# Binder edits at a strand and helix of LAMTOR5

A cysteine sits midway along an exposed strand of the Ragulator complex protein LAMTOR5. The 63-residue minibinder studied here pairs its first strand with that strand and lays its helix against a neighboring target helix. All structures and binding outcomes below are a model's plausible guesses, computed rather than measured.

Target sequence: MEGALEHHLEDTMKNPSIAGVLCADSQGLNLGCRGTLSDEHAGVISVLAQQAAKLTSDPTDIPIVCLESDTGNIMIRKQGGITVAVHKMAS

Starting binder: NNPDNIPVRLRVDRVRSNGRVKTRIIVDITLAGDVSVESKADPEETMRLLRAAYRLVRKMAAN

Here is the predicted structure of the unmutated complex.
Amino acid sequence: MEGALEHHLEDTMKNPSIAGVLCADSQGLNLGCRGTLSDEHAGVISVLAQQAAKLTSDPTDIPIVCLESDTGNIMIRKQGGITVAVHKMAS
Amino acid sequence: NNPDNIPVRLRVDRVRSNGRVKTRIIVDITLAGDVSVESKADPEETMRLLRAAYRLVRKMAAN
Repeated sequence: MEGALEHHLEDTMKNPSIAGVLCADSQGLNLGCRGTLSDEHAGVISVLAQQAAKLTSDPTDIPIVCLESDTGNIMIRKQGGITVAVHKMAS
Repeated sequence: NNPDNIPVRLRVDRVRSNGRVKTRIIVDITLAGDVSVESKADPEETMRLLRAAYRLVRKMAAN
């Protein structure tokens, strides 16, 4: 039984403005995804998060990457060693 | 001319422990393909971040 992560992904997708969600581990392995984000996105999302983390020497800072386009925003951040990406539709 | 150009903004923020947000990098790509970069980071680190962001945008557009 794949418990808490699968329920988190399902709960996240209940928000109608969220088009996709993906969680990856520190090695870039896809831990689970829904919607517009799929296995092919996991590696590059993980690399983005890792590169963003290198921009600060202060370990208390949390980097957030936002990609904004006509089709919406992708927000990427780390939570407890897990990289989380969310694709929200514009408006 | 690149008729497939899509306007994109990459923004990298950092969130301090007190909740304050500071923007570190803004990259804008226009419909004409012009690129504007404001970055406080090392040029090489900025380029690696841009390369990864470009790859993600391309993968999303293919969907």

Each trial edits the best binder so far, called the reference, which is initially the starting binder.

## Trial 1: V12->F

Q: Binder V12, on the first strand, rests against target L55 and V65. Is there any predicted binding penalty from V12->F?

A: Yes, a penalty, so valine stays. The variant cannot be placed reliably on the target. A phenyl ring may be too bulky for this space between the target's helix and strand.

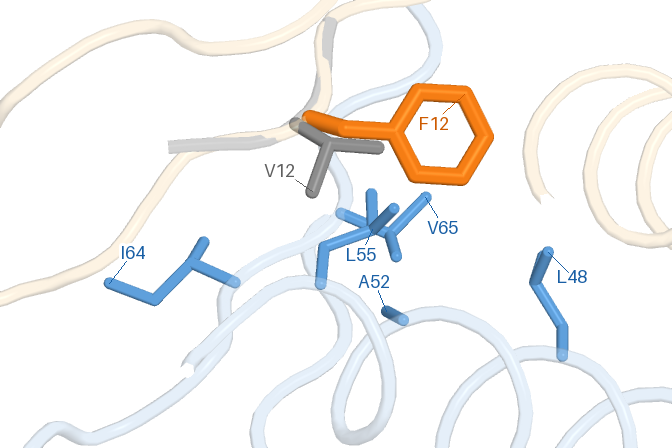
V12->F near target L48, A52, L55, I64 and V65, with the old side chain gray, the new one orange and target residues blue. Throughout, dashed lines are the polar contacts of just the one model drawn; the text follows the consensus of the predictions, so the two can differ.

## Trial 2: V15->P and N63->Q

Q: Binder V15, on the first strand, makes a backbone hydrogen bond with target I62 and touches target I64. The binder's terminal N63 hydrogen-bonds to target H41 and the target T36 backbone. If I introduce V15->P and N63->Q, does predicted binding go down?

A: Yes, it drops, and the pair is set aside. No dependable bound arrangement emerges. Proline lacks the amide hydrogen used in strand pairing, making it a likely cause, though this trial does not separate the edits.

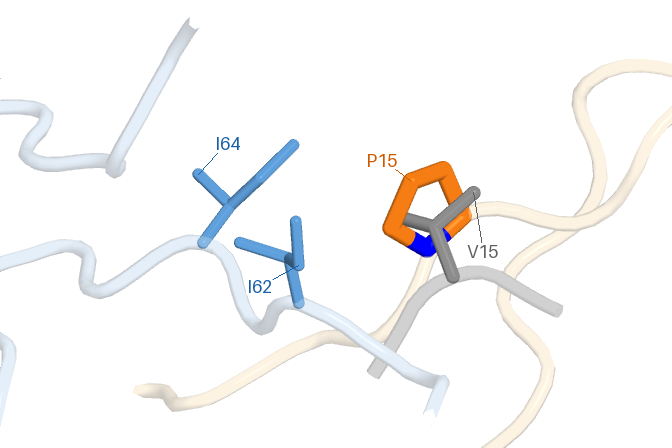
V15->P beside target I62 and I64.

## Trial 3: R9->Y and K59->E

Q: Binder R9, on the first strand, lies against target E68 and pairs with its backbone. Binder K59, on the helix, touches target H41 and V44. Is the variant with R9->Y and K59->E expected to out-bind the reference?

A: No, it falls far short, and neither edit is kept. Its position on the target is uncertain. Losing two positive charges and adding a negative one may suit this partly acidic site poorly, but either edit could be responsible.

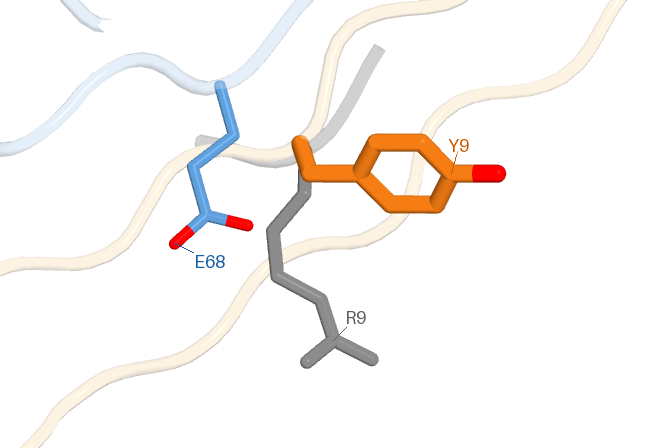
R9->Y beside target E68.

## Trial 4: Y54->I and N63->Q

Q: Binder Y54, on the helix, has no consistent target contact, while binder N63 hydrogen-bonds to target T36 and H41. How should the variant with Y54->I and N63->Q rank in predicted binding?

A: Above the reference, so both edits carry forward. Binder I54 also lacks a consistent contact, binder Q63 keeps both hydrogen bonds, and binder V12 loses touch with target V65. These contacts do not explain the gain, and neither edit can take sole credit. The presence of N63->Q here does add to the suspicion of proline in trial 2.

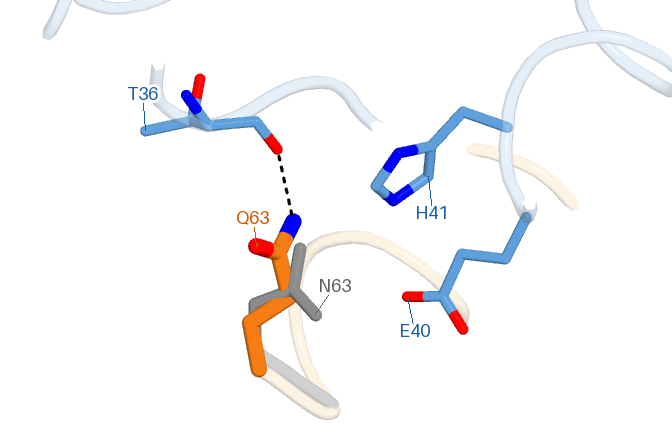
N63->Q near target T36, E40 and H41.

## Trial 5: I25->Y and E45->R

Q: Binder I25, on the second strand, and binder E45, on the helix, both touch target L55. Do I25->Y and E45->R bring any modelled binding penalty?

A: Yes, a large one, and the reference stands. The model finds no trustworthy placement. Tyrosine might crowd target L55, or arginine might repel target K54, but the two effects cannot be told apart.

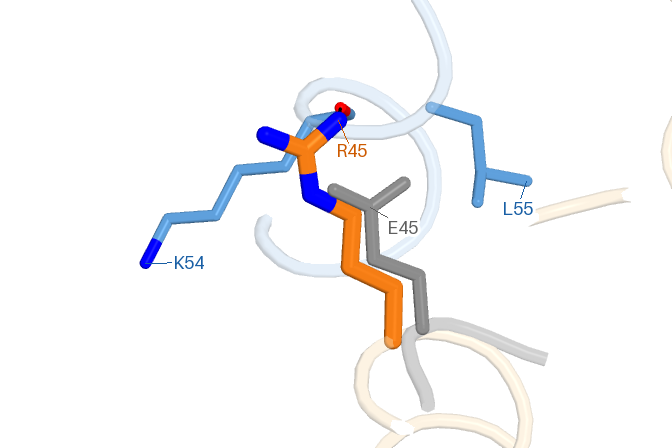
E45->R near target K54 and L55.

## Trial 6: V15->R

Q: Binder V15 pairs with the backbone of target I62 and now nestles against target I62 and I64. If I introduce V15->R, does computed binding go down?

A: Yes, it drops, so valine remains. Arginine keeps the backbone bond but loses the nonpolar contacts and approaches target R77. Binder E45 and L49 also lose target L55, and binder Q63 loses its bond to target H41. Poorer packing and repulsion between positive charges probably contribute.

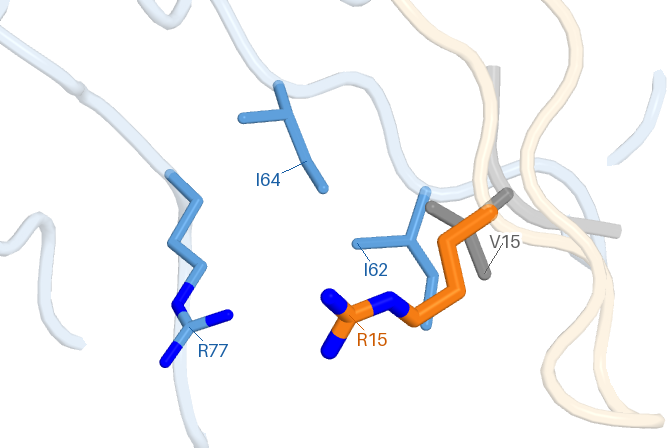
V15->R near target I62, I64 and R77.

## Trial 7: L49->F

Q: Binder L49, on the helix, sits against target Q51, A52 and L55. Can the L49->F variant out-bind the reference in the prediction?

A: No, it falls short, and leucine stays. The ring keeps those partners and adds target L48 and V65. However, binder R9, E45 and L56 lose their packing against target E68, L55 and L48, respectively. The larger side chain seems to gain its contacts by disturbing the fit elsewhere.

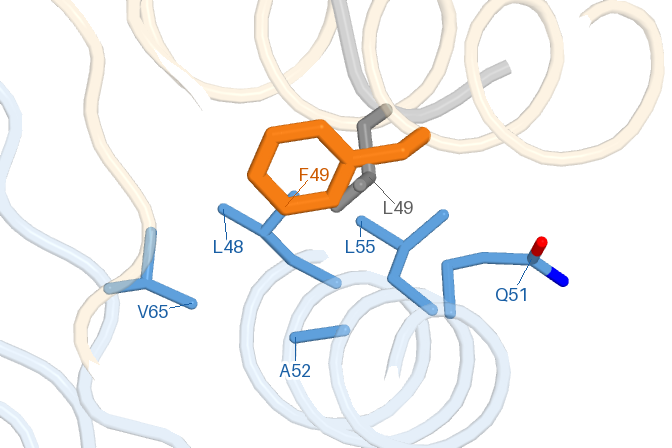
L49->F among target L48, Q51, A52, L55 and V65.

## Trial 8: R48->A

Q: Binder R48, on the helix, leans on target Q51 and hydrogen-bonds to it. Where should the R48->A variant rank in modelled binding?

A: Below the reference, which is unchanged. Alanine still touches target Q51, and binder V12 regains target V65. A methyl group cannot supply the hydrogen bond, which plausibly accounts for the loss.

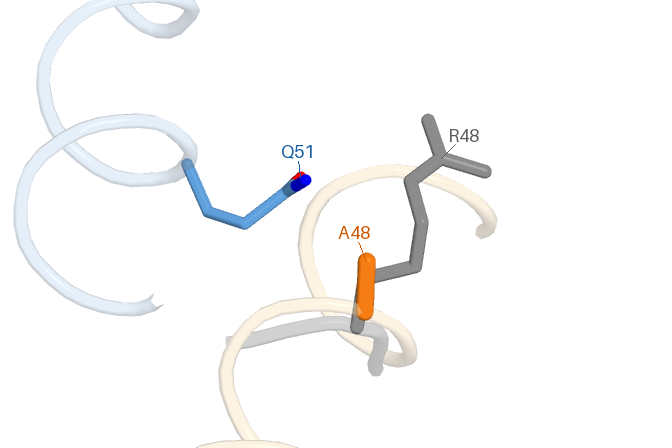
R48->A beside target Q51.

## Trial 9: I6->L and R11->L

Q: Binder I6, in a loop, has no lasting target contact. Binder R11, on the first strand, meets target C66 through both a backbone bond and side-chain packing. Is any binding penalty predicted from I6->L and R11->L?

A: Yes, a heavy one, and both are dropped. Binder L6 only grazes target D70, while binder L11 keeps the backbone bond but loses the packing. Target L55 exchanges binder E45 and L49 for binder R14, and binder K22 gains a salt bridge to target D61. Losing a long, positive side chain near target C66 and E68 may matter most, though neither edit is tested alone.

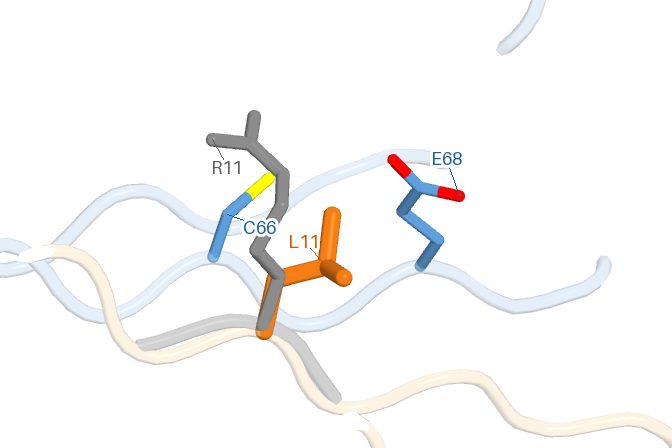
R11->L near target C66 and E68.

## Trial 10: R16->Y

Q: Binder R16, in the loop after the first strand, just brushes target D61. If I introduce R16->Y, is binding expected to go down?

A: Yes, it drops, so arginine stays. Tyrosine finds no regular partner. Binder K22 gains salt bridges to target D58 and D61, and binder L49 reaches target L48, but binder E45 and L49 lose target L55. Arginine may offer useful attraction to this acidic patch even with little direct contact.

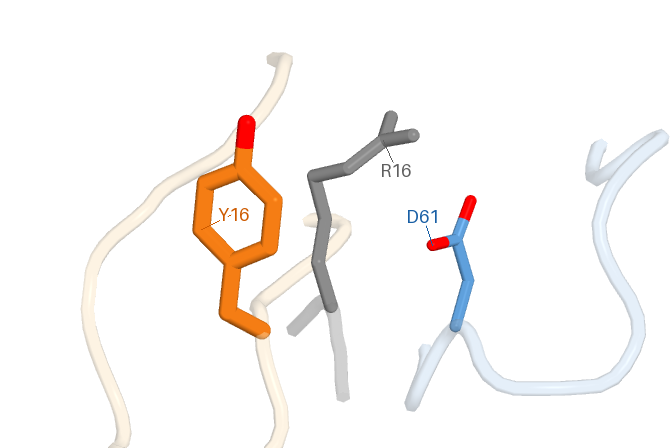
R16->Y near target D61.

## Trial 11: I29->F

Q: Binder I29, on the second strand, makes no sustained contact with the target. Is the I29->F variant predicted to out-bind the reference?

A: Yes, by a wide margin, and it becomes the reference. The ring lightly touches target L67. Binder V8, V12 and M60 gain contacts with target L67, V65 and T36, respectively, while binder R9 loses its packing against target E68 and binder Q63 its bond to target H41. So light a touch hardly explains the gain. The ring may fill space within the binder and steady its binding face.

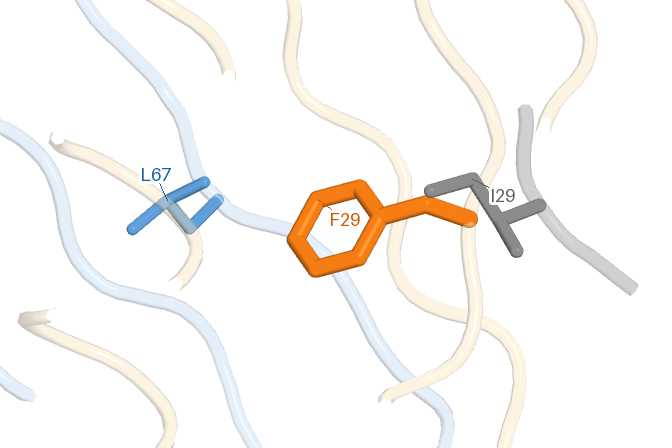
I29->F beside target L67.

## Trial 12: A53->Y

Q: Binder A53, on the helix, lies against target L67. How should the A53->Y variant rank in computed binding?

A: Far below the reference, so alanine remains. The binder has no well-defined position on the target. A gap that suits a methyl group probably cannot hold a tyrosine ring.

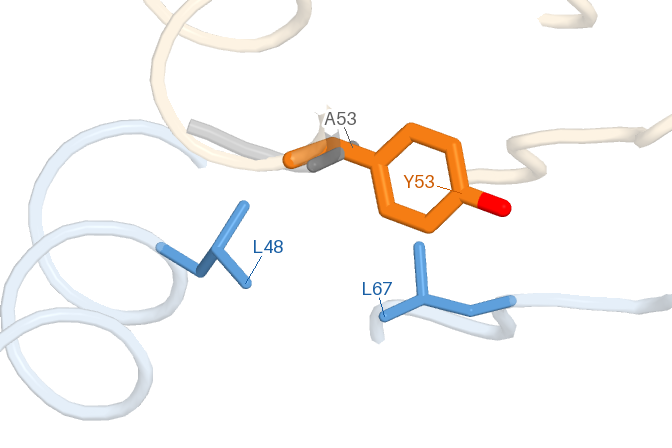
A53->Y near target L48 and L67.

## Trial 13: R9->A

Q: Binder R9 now contacts target E68 only through a backbone hydrogen bond. Is there any predicted binding penalty from R9->A?

A: Yes, a large one, and the edit is discarded. The backbone bond survives, and binder R14 gains a hydrogen bond to target T56, so the contacts leave the loss unexplained. Longer-range attraction to target E68, or alanine's weaker preference for strands, could be involved.

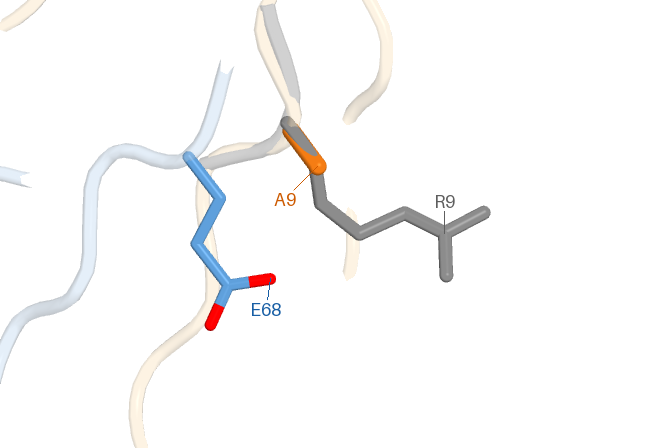
R9->A beside target E68.

## Trial 14: D13->W and E45->L

Q: Binder D13, on the first strand, pairs with the backbone of target I64, and binder E45 touches target L55. If I introduce D13->W and E45->L, does modelled binding go down?

A: No, it holds about steady, and the reference is retained. Tryptophan keeps the backbone bond and covers target I64, C66 and M75, while leucine meets target Q51, K54 and L55. Among other shifts, binder R11, R14 and L49 each give up some packing, and binder R48 nears the similarly charged target K54. Gains and losses may cancel.

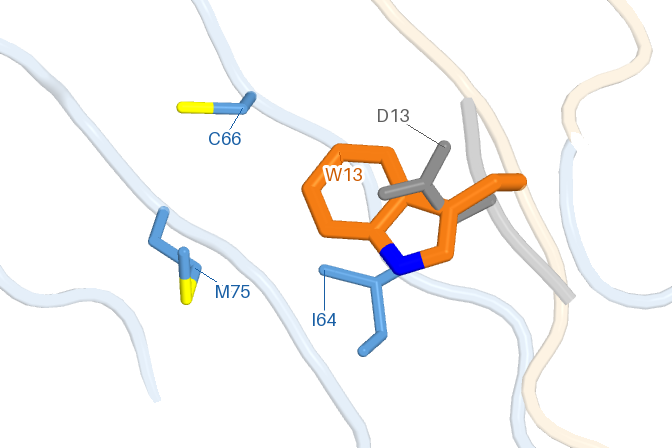
D13->W near target I64, C66 and M75.

## Trial 15: R9->N

Q: Binder R9 pairs with the backbone of target E68. Can the R9->N variant be expected to out-bind the reference?

A: No, it falls short, so arginine stays. The backbone bond persists, but binder V12 trades target L55 and V65 for target A52, binder E45 loses target L55, and binder L49 gains target L48. Asparagine, alanine and tyrosine all remove a positive charge near target E68, which suggests a shared cause.

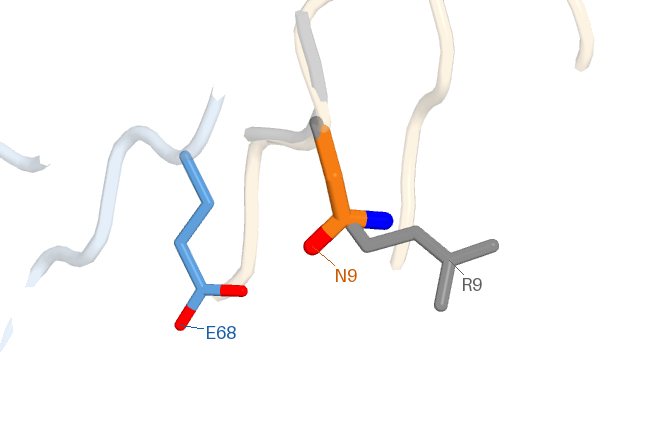
R9->N beside target E68.

## Trial 16: R14->V

Q: Binder R14, on the first strand, rests against target D61 and forms a salt bridge with it. Where should the R14->V variant rank in predicted binding?

A: Above the reference, so the edit carries forward. Valine fits against target L55, T56 and D61. Binder K22 takes over the salt bridge and hydrogen-bonds to target T56, although binder L49 loses target L55 and binder M60 loses target T36. Valine probably helps by favoring the strand and adding compact packing while lysine supplies the charge.

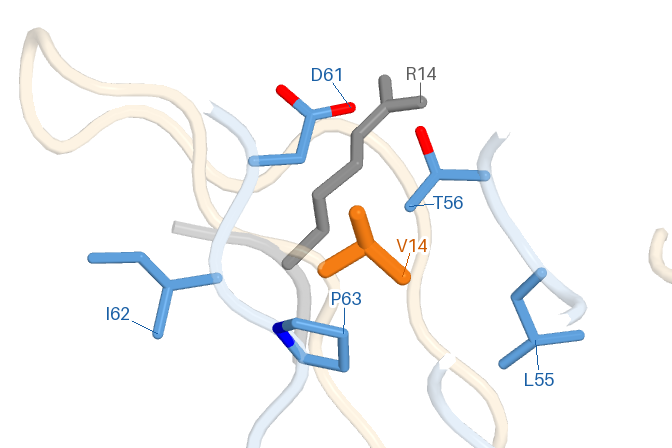
R14->V among target L55, T56, D61, I62 and P63.

## Trial 17: R55->L

Q: Binder R55, on the helix, touches target V44. Does R55->L bring any computed binding penalty?

A: None to speak of, and no bonus either, so the reference stands. Leucine also touches target V44, suggesting that it and the hydrocarbon stem of arginine serve about equally well.

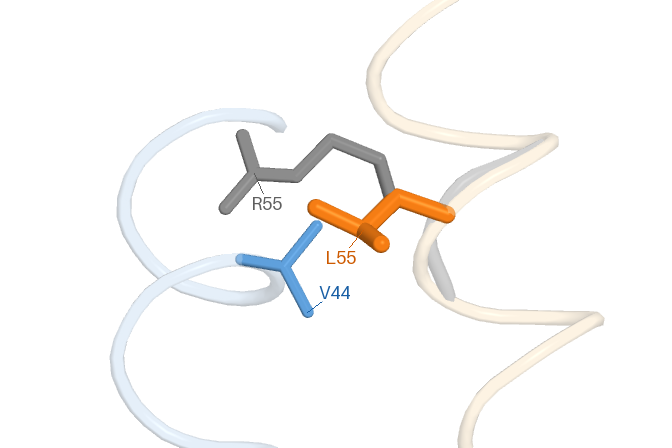
R55->L beside target V44.

## The design with R14->V, I29->F, Y54->I and N63->Q

The best design overall comes from trial 16. Its predicted binding is far better than that of the starting binder, and its interface is modelled with confidence.

Final binder: NNPDNIPVRLRVDVVRSNGRVKTRIIVDFTLAGDVSVESKADPEETMRLLRAAIRLVRKMAAQ

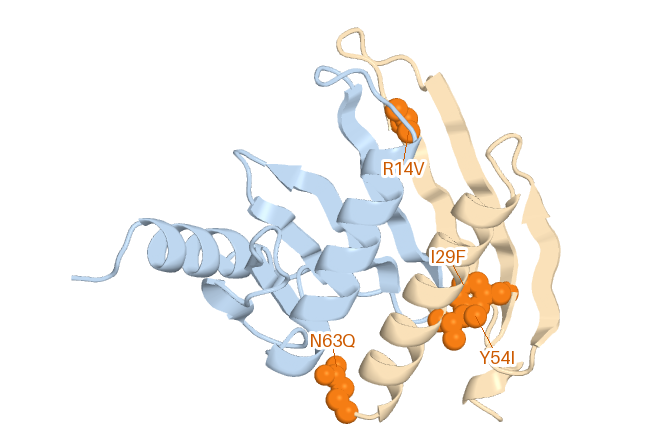
The whole final complex, with the target pale blue, the binder pale orange and side chains that differ from the start as orange spheres.

## What LAMTOR5 wants from a binder

The predictions favor a strand whose backbone at binder positions 9, 11, 13 and 15 pairs with target E68, C66, I64 and I62. Along this stretch of the binder, they prefer valine at 12, 14 and 15, and arginine at 9, 16 and probably 11. On the second strand, they strongly favor binder F29 near target L67, with binder I25 meeting target L55 and binder K22 pairing with target D61.

On the binder's helix, the favored pattern is a hydrogen-bonding arginine at 48, leucine at 49 and a small side chain at 53. Binder L56 and M60 make broad nonpolar contacts, though no trial tests them, and binder position 55 accepts arginine or leucine.

The predictions disfavor aromatic bulk at binder positions 12, 49 and 53, positive charge near target R77, and probably proline in the pairing strand. Extra contacts alone do not ensure better modelled binding, especially when they displace existing ones.